An antibody approaching this site on an ABM domain-containing protein from Micrococcales has two kinds of chemistry to satisfy. A proline-rich loop and nearby aliphatic side chains offer nonpolar surface, while the surrounding strands and helices carry acids and arginines that need suitable partners once shielded from water.

Target sequence: MPQPDVTVVRVVPQPGRTEAVLAVMREVVPIIHEEDGNLLYTVNVEANGDIWFVEKWASREHADRHGRESSVIPILVERTTHLMQGPPEIHSLVPVPIGGAKGAL

Starting antibody Fv: VH: QVQLVESGGGLVKPGGSLRLSCVSSGFTERPKYLSWVRQAPGGGLEWVANINWKYNIIYYVDSVKGRFTSSRDNTKNSLFLQLNSLRAEDTGIYYCTRTSDRTDNWGQGTLVTVSS VL: DVVLTQSPLSLPVILGQPASISCRSSQSLLRSNGNTYLNWFQQRPGQSPRRLIYKVSNRDSGVPERFSGSGSGTDFTLEISRVEAEDVGIYYCMQGLAWISTFGQGTKVEIK

Predicted starting complex, target first:
């Protein structure tokens, strides 16, 4: 059985640029939600202005395809790269569901 | 057991081109970054290109922008560097690197010599 | 551009004695997430570079305990508590803060 992929991404915007990044995300995240195999794509803001994405994909292959082929990736690169202090921190995770629905992401 | 092997280096005249390859094997996890790093005669190290795995975002050092392009073929576990409009200062050993959570792996390098 | 300046550039050492290499950055390597992106690399003669230390003070797997890193902001130090013969080579600091990384000039460590 294919295992779901859970990916957590942290980005660190330039000072004062968090809202500019969020504006781009508001445009592209709904498109990502329609992509094949996307089960979850959330945008979360830390008090210091850093942005955390928590993603769930039906399989590792779906997550990899999103990164390689999604129509939104060129948009993100063009519009957000210079708004960031550096590269995103990306954590690919294997879910370990514990208990019932409350232990599953 | 993990391995990175660079190839495609050689002697070329200024203005010429080369295509470098890096083949990876034995890795069981996705990388976070792939990179090209070169070492000049005399020992200086310079990052040439940094490639974000998930988004395929490629950032180049300014001295090579517009002349070098990197690409990858995941079905062959291969990373490529196309070197165009080569200059004498591009001479060096070119390494590919692969970084994951706690590991940093380098190949043995391939020599590029740009000389009249 | 983030410029890293190493001192000294040439370091003759005595077996069994401590050795220290300094690295200064032209700007803070502290990101707002609390991490400081300064790494140390070793290149033995005839070999590819190998990372020793990441994020200032964390040893990579298989790196002997005699290597330690310290520092903050713009000033960093690599220490070898008791130099061994296999420690000969060139040591580089490297910043991973920016979109493209940069290296210091290197410090050549030789046995006297």
């Amino acid at each position: 059985m294919p295992q779901p992929d859970v990916t957590v991404v942290r980005v660190v915007p330039q000072p004062g640029r968090t809202e500019a990044v969020l504006a781009v995300m508001r445009e592209v995240v709904p498109i990502i939600h329609e992509e094949d195999g996307n089960l979850l794509y959330t945008v979360n803001v830390e008090a210091n202005g850093d942005i955390w994405f928590v993603e769930k994909w039906a399989s590792r292959e779906h997550a990899d395809r999103h990164g390689r082929e999604s129509s939104v990736i060129p948009i993100l690169v063009e519009r957000t790269t210079h708004l960031m202090q550096g590269p995103p921190e990306i954590h690919s995770l294997v879910p370990v569901p514990i208990g019932g629905a409350k232990g599953a992401l | 057991q993990v391995q990175l092997v660079e190839s495609g280096g050689g002697l070329v005249k200024p203005g010429g081109s080369l295509r470098l390859s890096c083949v990876s094997s034995g890795f069981t996890e996705r990388p976070k970054y792939l990179s090209w790093v070169r070492q000049a005669p005399g020992g200086g190290l310079e990052w040439v290109a940094n490639i974000n795995w998930k988004y395929n975002i490629i950032y180049y050092v300014d001295s090579v922008k517009g002349r070098f392009t990197s690409s990858r073929d995941n079905t062959k576990n291969s990373l490529f560097l196309q070197l165009n409009s080569l200059r004498a200062e591009d001479t060096g050993i070119y390494y590919c690197t692969r970084t994951s959570d706690r590991t940093d792996n380098w190949g043995q390098g391939t020599l590029v010599t740009v000389s009249s | 551009d983030v410029v890293l300046t190493q001192s000294p550039l040439s370091l003759p050492v005595i077996l069994g004695q401590p050795a220290s290499i300094s690295c200064r950055s032209s700007q803070s390597l502290l990101r707002s997430n609390g991490n400081t992106y300064l790494n140390w690399f070793q290149q033995r003669p005839g070999q590819s570079p190998r990372r020793l230390i990441y994020k200032v003070s964390n040893r990579d797997s298989g790196v002997p305990e005699r290597f330690s890193g310290s520092g903050s902001g713009t000033d960093f130090t690599l220490e070898i508590s008791r130099v061994e013969a296999e420690d000969v080579g060139i040591y580089y600091c490297m910043q991973g803060l920016a979109w493209i990384s940069t290296f210091g000039q290197g410090t050549k460590v030789e046995i006297k």

All structures and binding outcomes here are computational estimates, and none has been measured. Numbering runs sequentially along each chain; binder residues are marked VH or VL, and unmarked residues belong to the target. Each candidate is built from, and compared with, the parent sequence, meaning the best design so far. Substitutions arrive in groups, so explanations of their separate effects are inferences.

## Candidate 1: VH 32 and 55

From what the model says, VH Lys32Arg with VH Tyr55Arg likely diminishes binding. In the parent, VH Lys32 in CDR-H1 hydrogen-bonds to His91 and the Ile90 backbone, while VH Tyr55 in CDR-H2 lies against Ile73, Pro88 and Ile90. The candidate cannot be placed reliably, so its contacts are unknown, but a charged arginine seems ill suited to that nonpolar patch.

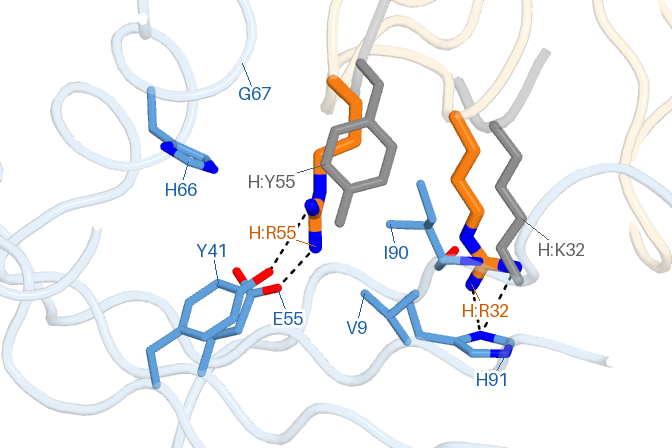
VH Tyr55Arg and VH Lys32Arg near Glu55, His66, Ile90 and His91, with old side chains gray, new ones orange and target residues blue. The close-ups each come from a single predicted structure, whose polar contacts are dashed; the text counts only contacts that most of the models share.

## Candidate 2: VH 30 and VL 97

Computed against the parent sequence, VH Arg30Gly with VL Leu97Ile is negative for binding. VH Arg30, though close to the like-charged Arg60, forms salt bridges with Asp5 and Asp64 and a hydrogen bond to Ser92. VL Leu97 only grazes the Gln85–Pro87 loop. No dependable pose emerges, but glycine cannot supply the arginine's charge pairing, a plausible cost.

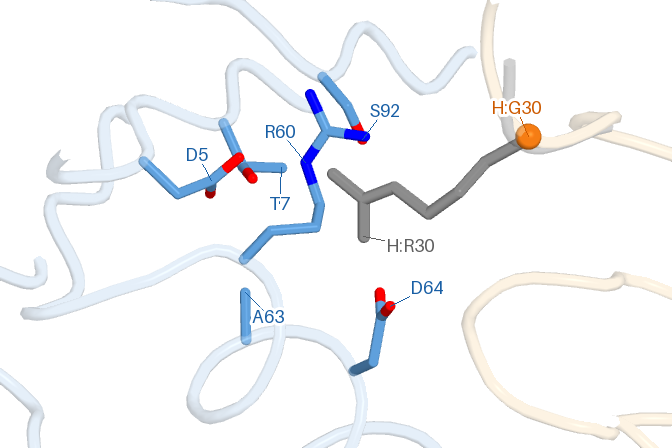
VH Arg30Gly near Asp5, Arg60, Asp64 and Ser92.

## Candidate 3: VH 33 and VL 98

Within the binder, VH Tyr33Ile and VL Ala98Tyr are predicted to leave affinity about the same. The isoleucine gives up the tyrosine's contact with Pro87 and hydrogen bond to the Pro88 backbone, while VL Tyr98, like alanine, merely skims the loop. VH Tyr55 shifts from Pro88 to Gly67, and bonds to Glu55 and Glu89 disappear. The contacts do not explain why these losses are tolerated. The parent stays.

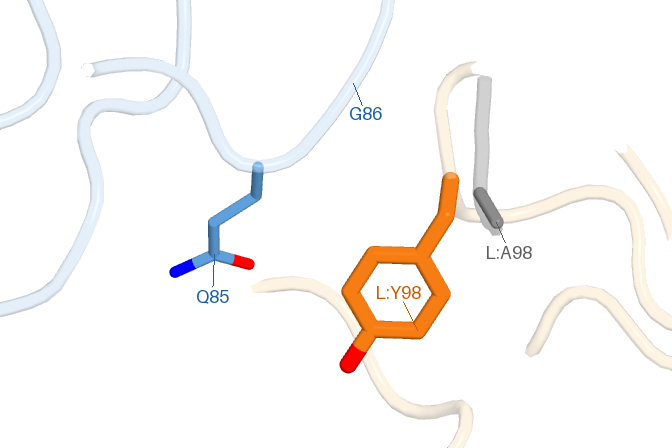
VL Ala98Tyr beside Gln85 and Gly86.

## Candidate 4: VH 52, VH 54 and VL 96

Modeling suggests that with VH Asn52Leu, VH Lys54Arg and VL Gly96Ser, the binder gains greatly in affinity. VH Asn52 hardly reaches Pro88 and Ile90, whereas leucine settles against both, matching a nonpolar side chain to a nonpolar surface. VH Arg54 keeps the lysine's salt bridge with Glu55 and contacts with Thr7 and Ile90, though not Val9. VL 96 has no stable target contact either way.

Elsewhere, VL Arg31 gains a hydrogen bond to the Pro87 backbone, and VL Tyr37 loses one to Glu89. The leucine offers the clearest rationale, but its share is not isolated. All three substitutions enter the parent sequence.

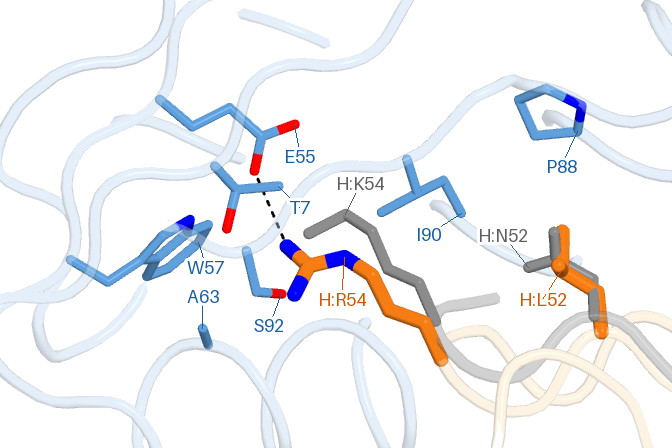
VH Lys54Arg and VH Asn52Leu near Thr7, Glu55, Pro88 and Ile90.

## Candidate 5: VH 30 and 54

The model indicates that VH Arg30Tyr with VH Arg54Gln likely weakens binding. The two arginines pair with Asp64 and Glu55, respectively. Their neutral replacements form no salt bridges and only brush the target, which suggests that these acids are better met by positive charge.

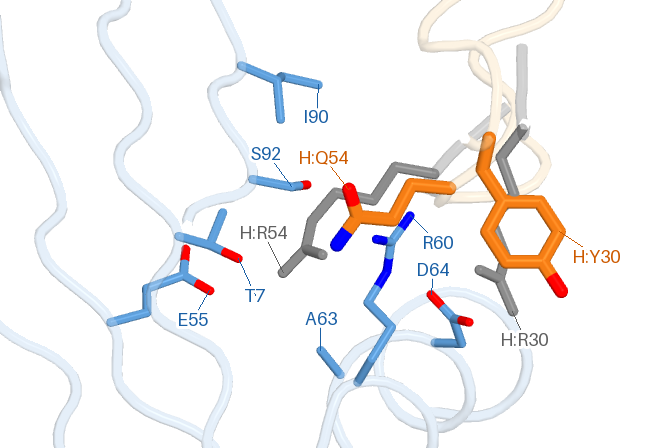
VH Arg54Gln and VH Arg30Tyr near Glu55, Arg60, Asp64 and Ile90.

## Candidate 6: VL 98 and 99

Relative to the parent sequence, the computed effect of VL Ala98Gly with VL Trp99Phe is positive for binding. In CDR-L3, the tryptophan contacts Thr81, Gly86, Pro87 and Pro88 and hydrogen-bonds to the Thr81 backbone. Phenylalanine gives up that bond and Pro88 but adds Met84 and Gln85. VL Gly98 remains peripheral.

VH Tyr59 now meets Pro87, while VL Arg31 loses its bond there. The smaller ring may let both chains fit around the loop more closely. Both substitutions are carried forward.

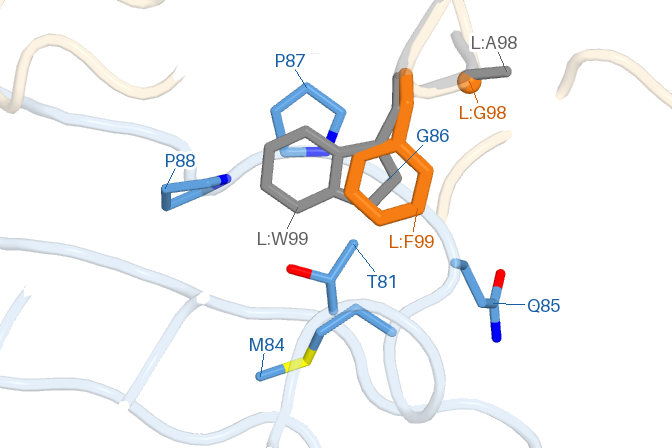
VL Trp99Phe and VL Ala98Gly beside Thr81 and the Met84–Pro88 loop.

## Candidate 7: VH 54 and VL 99

The changes VH Arg54Lys and VL Phe99Trp sharply decrease the binder's predicted affinity. Both restore starting residues. Here lysine lacks the arginine's Glu55 salt bridge and Ala63 contact, tryptophan trades Gln85 for Pro88, and VH Tyr59 leaves Pro87. Lysine does reach Glu55 in the starting design, so charge alone evidently does not guarantee the pairing.

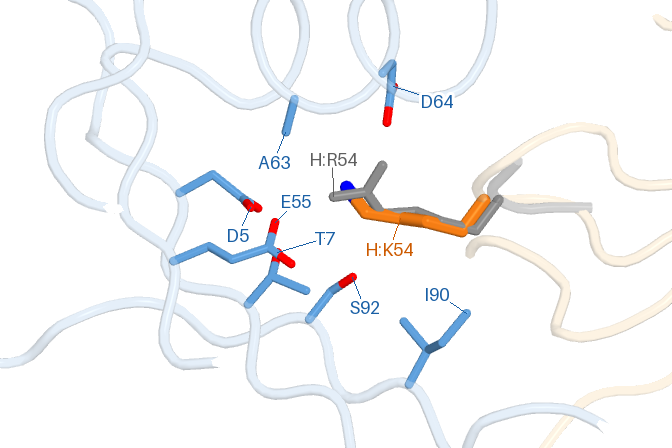
VH Arg54Lys near Thr7, Glu55, Ala63 and Ile90.

## Candidate 8: VL 98 and 99

In the model, the binder loses affinity upon VL Gly98Val and VL Phe99Trp. Valine, like glycine, makes only glancing contact. Tryptophan reaches Pro88 but misses Met84 and Gln85, and VH Tyr59 again loses Pro87. That recurrence suggests the larger ring disturbs neighboring contacts.

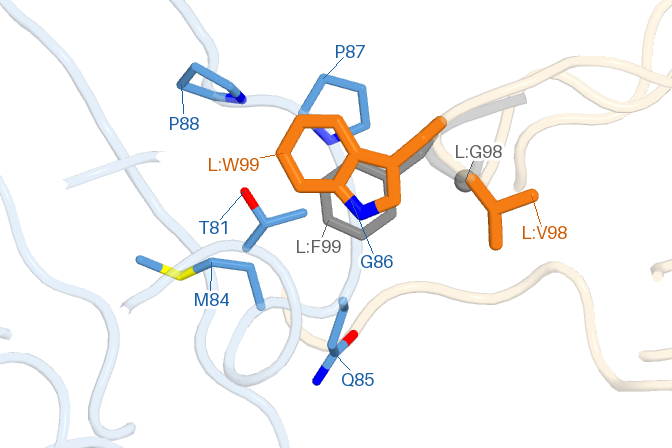
VL Phe99Trp and VL Gly98Val beside Thr81, Met84, Gln85 and Pro87.

## Candidate 9: VH 53 and VL 97

According to the model, VH Trp53Tyr with VL Leu97Thr likely enhances binding. Neither aromatic residue at VH 53 holds a steady target contact. Threonine grazes only Gln85, where leucine also skims Gly86 and Pro87, and VL Arg31 loses Val12. These contacts do not explain the gain; an effect on the binder's loop shapes is possible. Both substitutions join the parent sequence.

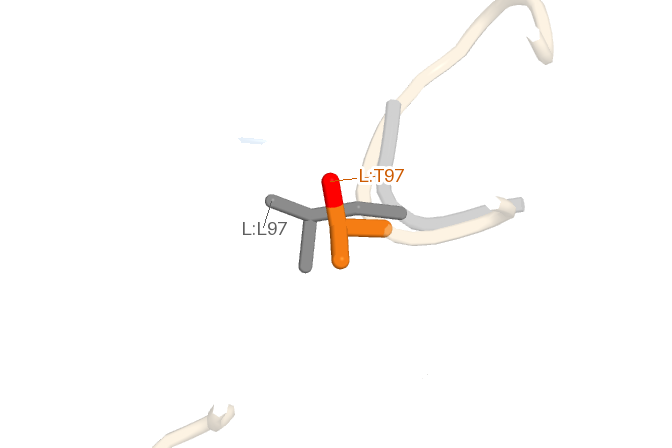
VL Leu97Thr, with no target residue close enough to be drawn.

## Candidate 10: VH 33 and 59

Set against the parent sequence, VH Tyr33His with VH Tyr59Leu is computed to be strongly negative for binding. Both tyrosines rest against Pro87, and neither replacement maintains a target contact, although VH Leu52 picks up that proline. Aromatic faces pair well with proline rings. Since candidate 3 tolerates losing VH Tyr33 in an earlier background, VH Tyr59, or the pair together, may matter more.

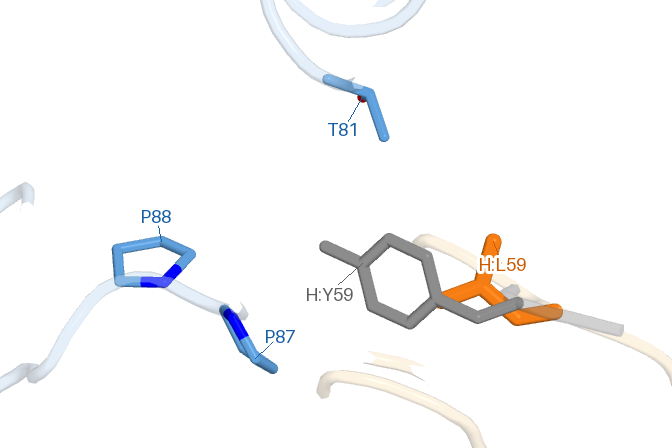
VH Tyr59Leu near Thr81, Pro87 and Pro88.

## Candidate 11: VH 32 and VL 32

Introducing VH Lys32Val and VL Ser32Lys lowers the binder's expected affinity. Valine cannot make the lysine's hydrogen bond to the Ile90 backbone. In CDR-L1, the new lysine exchanges serine's hydrogen bonds with Arg10 and Asp50 for an Asp50 salt bridge and contact with Val12. The added charge apparently fails to compensate, perhaps because Arg10 is nearby.

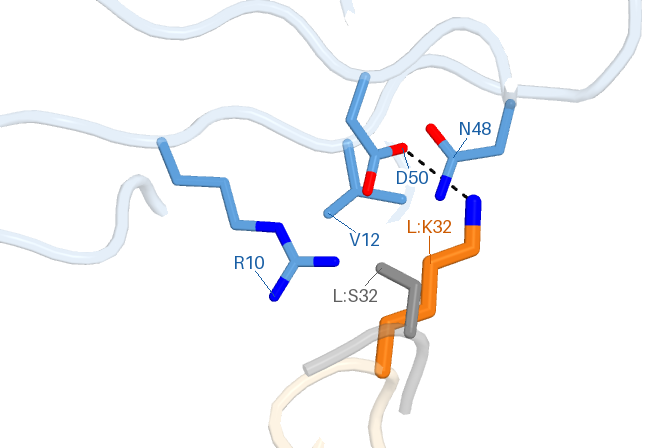
VL Ser32Lys near Arg10, Val12, Asn48 and Asp50.

## Candidate 12: VL 33 and 99

Modeling suggests a large loss of affinity upon VL Asn33Pro and VL Phe99Trp. Proline has no donor to replace the asparagine's hydrogen bond to Glu89, and neighboring VL Ser32 loses Asp50, possibly because the loop is reshaped. Tryptophan misses Gln85, while VH Tyr59 leaves Pro87 and VH Ile57 leaves Ile73.

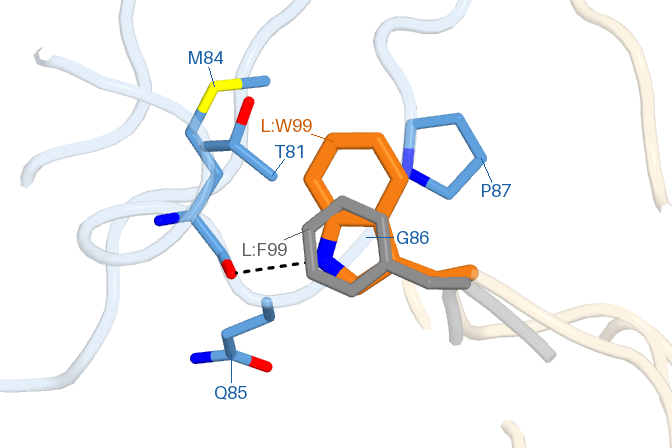
VL Phe99Trp beside Thr81 and the Met84–Pro87 loop.

## Candidate 13: VH 32 and VL 99

The prediction is that VH Lys32Leu with VL Phe99Met greatly diminishes binding. Leucine only brushes Ile90, without the lysine's backbone hydrogen bond. Methionine keeps Gly86 and Pro87 but loses Thr81, Met84 and Gln85, and VH Tyr59 comes off Pro87. A flexible chain seems unable to cover this loop as a flat ring does.

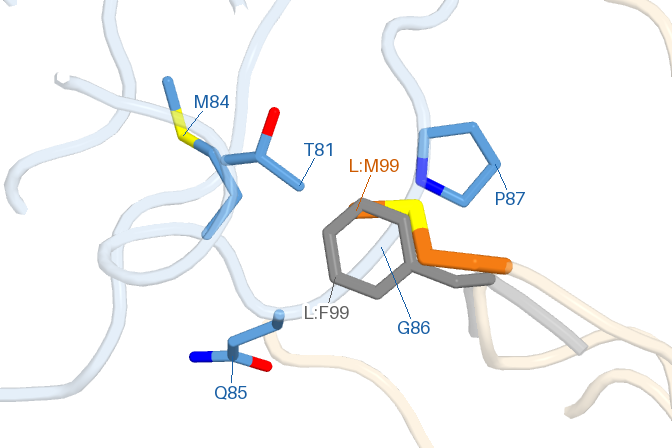
VL Phe99Met beside Thr81, Met84, Gly86 and Pro87.

## Candidate 14: VH 30 and 52

Compared with the parent sequence, VH Arg30His with VH Leu52Gly has a strongly negative computed effect on binding. Neither new residue holds onto the target, so the Asp64 salt bridge and the leucine's cover over Pro88 and Ile90 vanish. VH Tyr55 loses Gly67 and VH Ile57 loses Ile73. VH Glu29 finds a salt bridge with Arg60 and VH Lys32 moves its hydrogen bond to Ser92, apparently too little recompense.

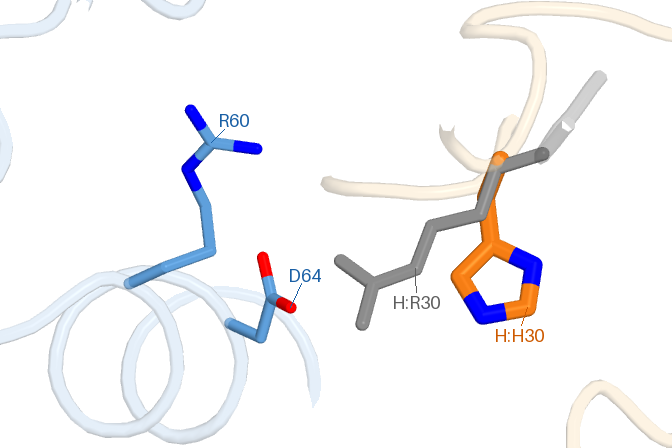
VH Arg30His near Arg60 and Asp64.

## Candidate 15: VH 33, VH 52 and VL 37

Together, VH Tyr33Phe, VH Leu52Trp and VL Tyr37Phe markedly decrease predicted affinity. VH Phe33 loses Pro87, and VH Trp52 covers Pro87 and Pro88 but abandons Ile90. VL Phe37 presses more closely against Glu89 but has no hydroxyl to offer the acid. Despite new bonds from VH Arg30 and VL Arg31, VH Tyr55, VH Tyr59 and VL Ser32 all lose contacts, suggesting that the bulky tryptophan may unsettle the fit.

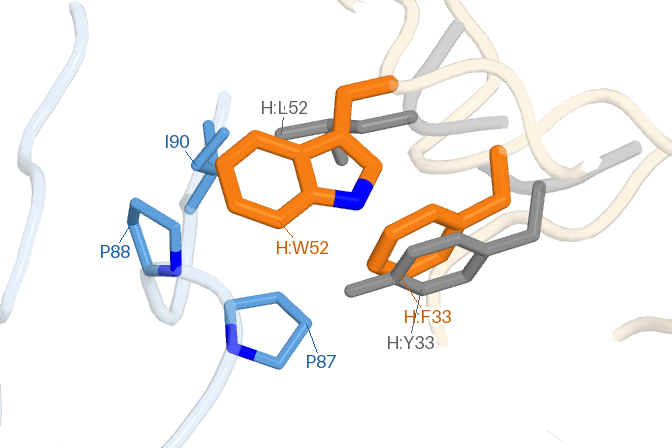
VH Leu52Trp and VH Tyr33Phe near Pro87, Pro88 and Ile90.

## Candidate 16: VL 97 and 99

With VL Thr97Leu and VL Phe99Tyr, the modeled binder loses much of its affinity. Leucine, like threonine, only skims the loop. Tyrosine adds hydrogen bonds to the Thr81 and Gly86 backbones but gives up Met84 and Gln85, and VH Tyr59 loses Pro87. The new bonds may not repay the cost of burying a hydroxyl, though the leucine could also contribute.

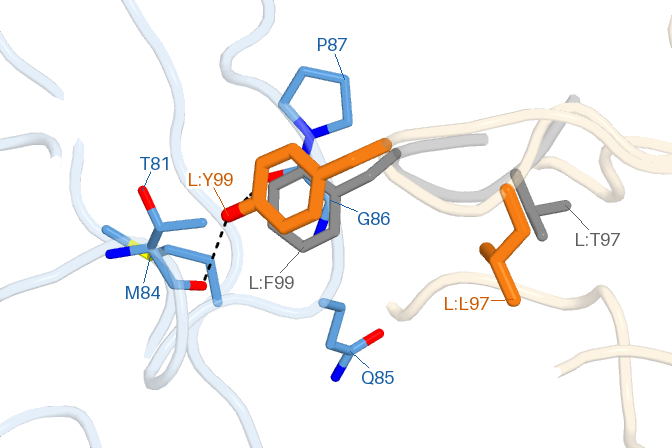
VL Phe99Tyr and VL Thr97Leu near Thr81, Met84, Gln85 and Gly86.

## Candidate 17: VH 52 and VL 33

From the model, VH Leu52Met with VL Asn33Pro likely weakens binding substantially. Methionine preserves the leucine's contacts with Pro88 and Ile90 and adds Pro87. As in candidate 12, the Glu89 hydrogen bond disappears and VL Ser32 loses Asp50, making the proline the likelier cause.

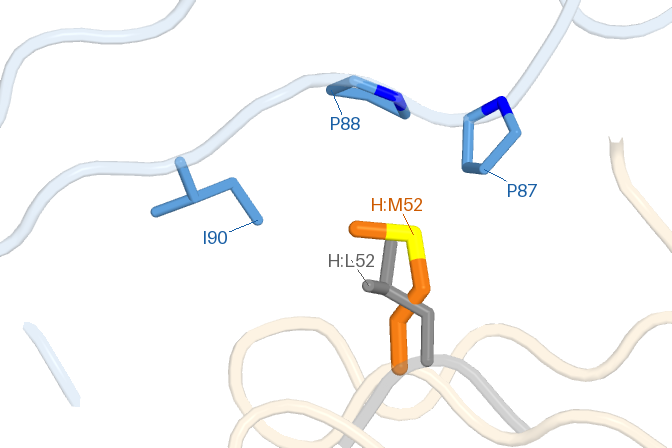
VH Leu52Met near Pro87, Pro88 and Ile90.

## Candidate 18: VL 33, 98 and 99

Computed against the parent sequence, VL Asn33Lys, VL Gly98Tyr and VL Phe99Ser are strongly negative for binding. Lysine leaves Glu89 for a salt bridge with Glu46, while VL Arg31 and VL Tyr37 take over Glu89. VL Tyr98 stays as peripheral as glycine, and serine scarcely reaches the loop that phenylalanine covers. The polar gains apparently cannot replace that nonpolar contact.

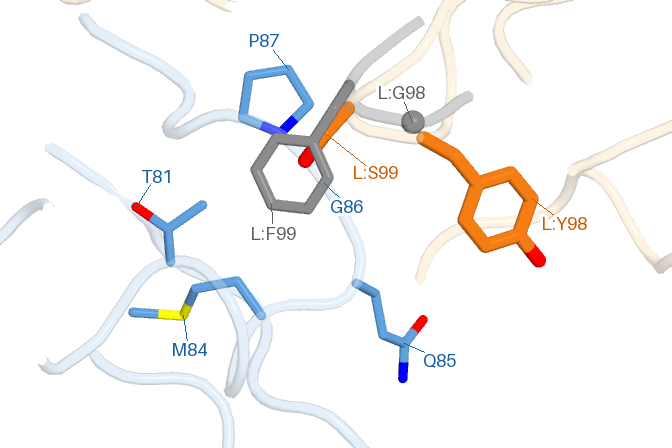
VL Phe99Ser and VL Gly98Tyr beside Thr81 and the Met84–Pro87 loop.

## The resulting design

Candidate 9 is the best overall, with a confidently modeled interface and predicted binding far better than the start. It carries VH Asn52Leu, VH Trp53Tyr, VH Lys54Arg, VL Gly96Ser, VL Leu97Thr, VL Ala98Gly and VL Trp99Phe.

Final sequence: VH: QVQLVESGGGLVKPGGSLRLSCVSSGFTERPKYLSWVRQAPGGGLEWVANILYRYNIIYYVDSVKGRFTSSRDNTKNSLFLQLNSLRAEDTGIYYCTRTSDRTDNWGQGTLVTVSS VL: DVVLTQSPLSLPVILGQPASISCRSSQSLLRSNGNTYLNWFQQRPGQSPRRLIYKVSNRDSGVPERFSGSGSGTDFTLEISRVEAEDVGIYYCMQSTGFISTFGQGTKVEIK

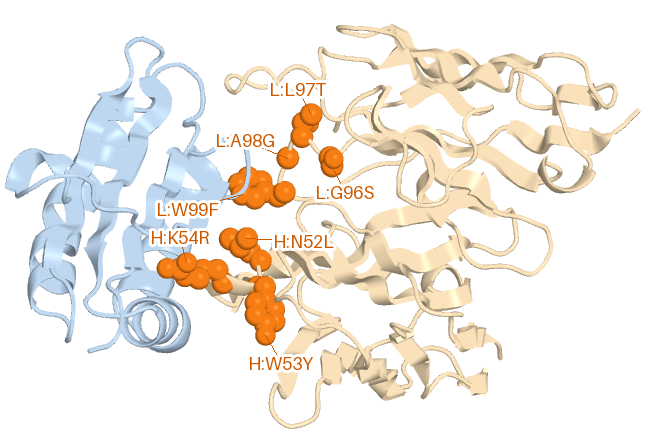
The whole final complex, with the target pale blue, the binder pale orange and side chains that differ from the start as orange spheres.

## What this target wants

The predictions favor a closely fitted nonpolar center. VL Phe99 covers Thr81 and Met84 through Pro87, with VH Tyr33 and VH Tyr59 also meeting Pro87. A medium-sized nonpolar residue, VH Leu52, spans Pro88 and Ile90, while VH Tyr55 and VH Ile57 extend the contact to Gly67, Ile73 and Val77.

Around this center, they favor specific polar partners: VH Arg30 for Asp64, VH Lys32 for the Ile90 backbone, VL Ser32 for Arg10 and Asp50, and VL Asn33 for Glu89. Arginine is preferred at VH 54, where it pairs with Glu55 in earlier models but lies against Ile90 and hydrogen-bonds to Ser92 in the final one.

With the caution that no substitution is tested alone, the predictions argue against replacing VL Phe99, putting glycine or tryptophan at VH 52, placing proline at VL 33, or removing the positive charges at VH 30, 32 and 54. New hydrogen bonds and salt bridges appear to be poor trades when they cost nonpolar contact along the target's proline-rich loop.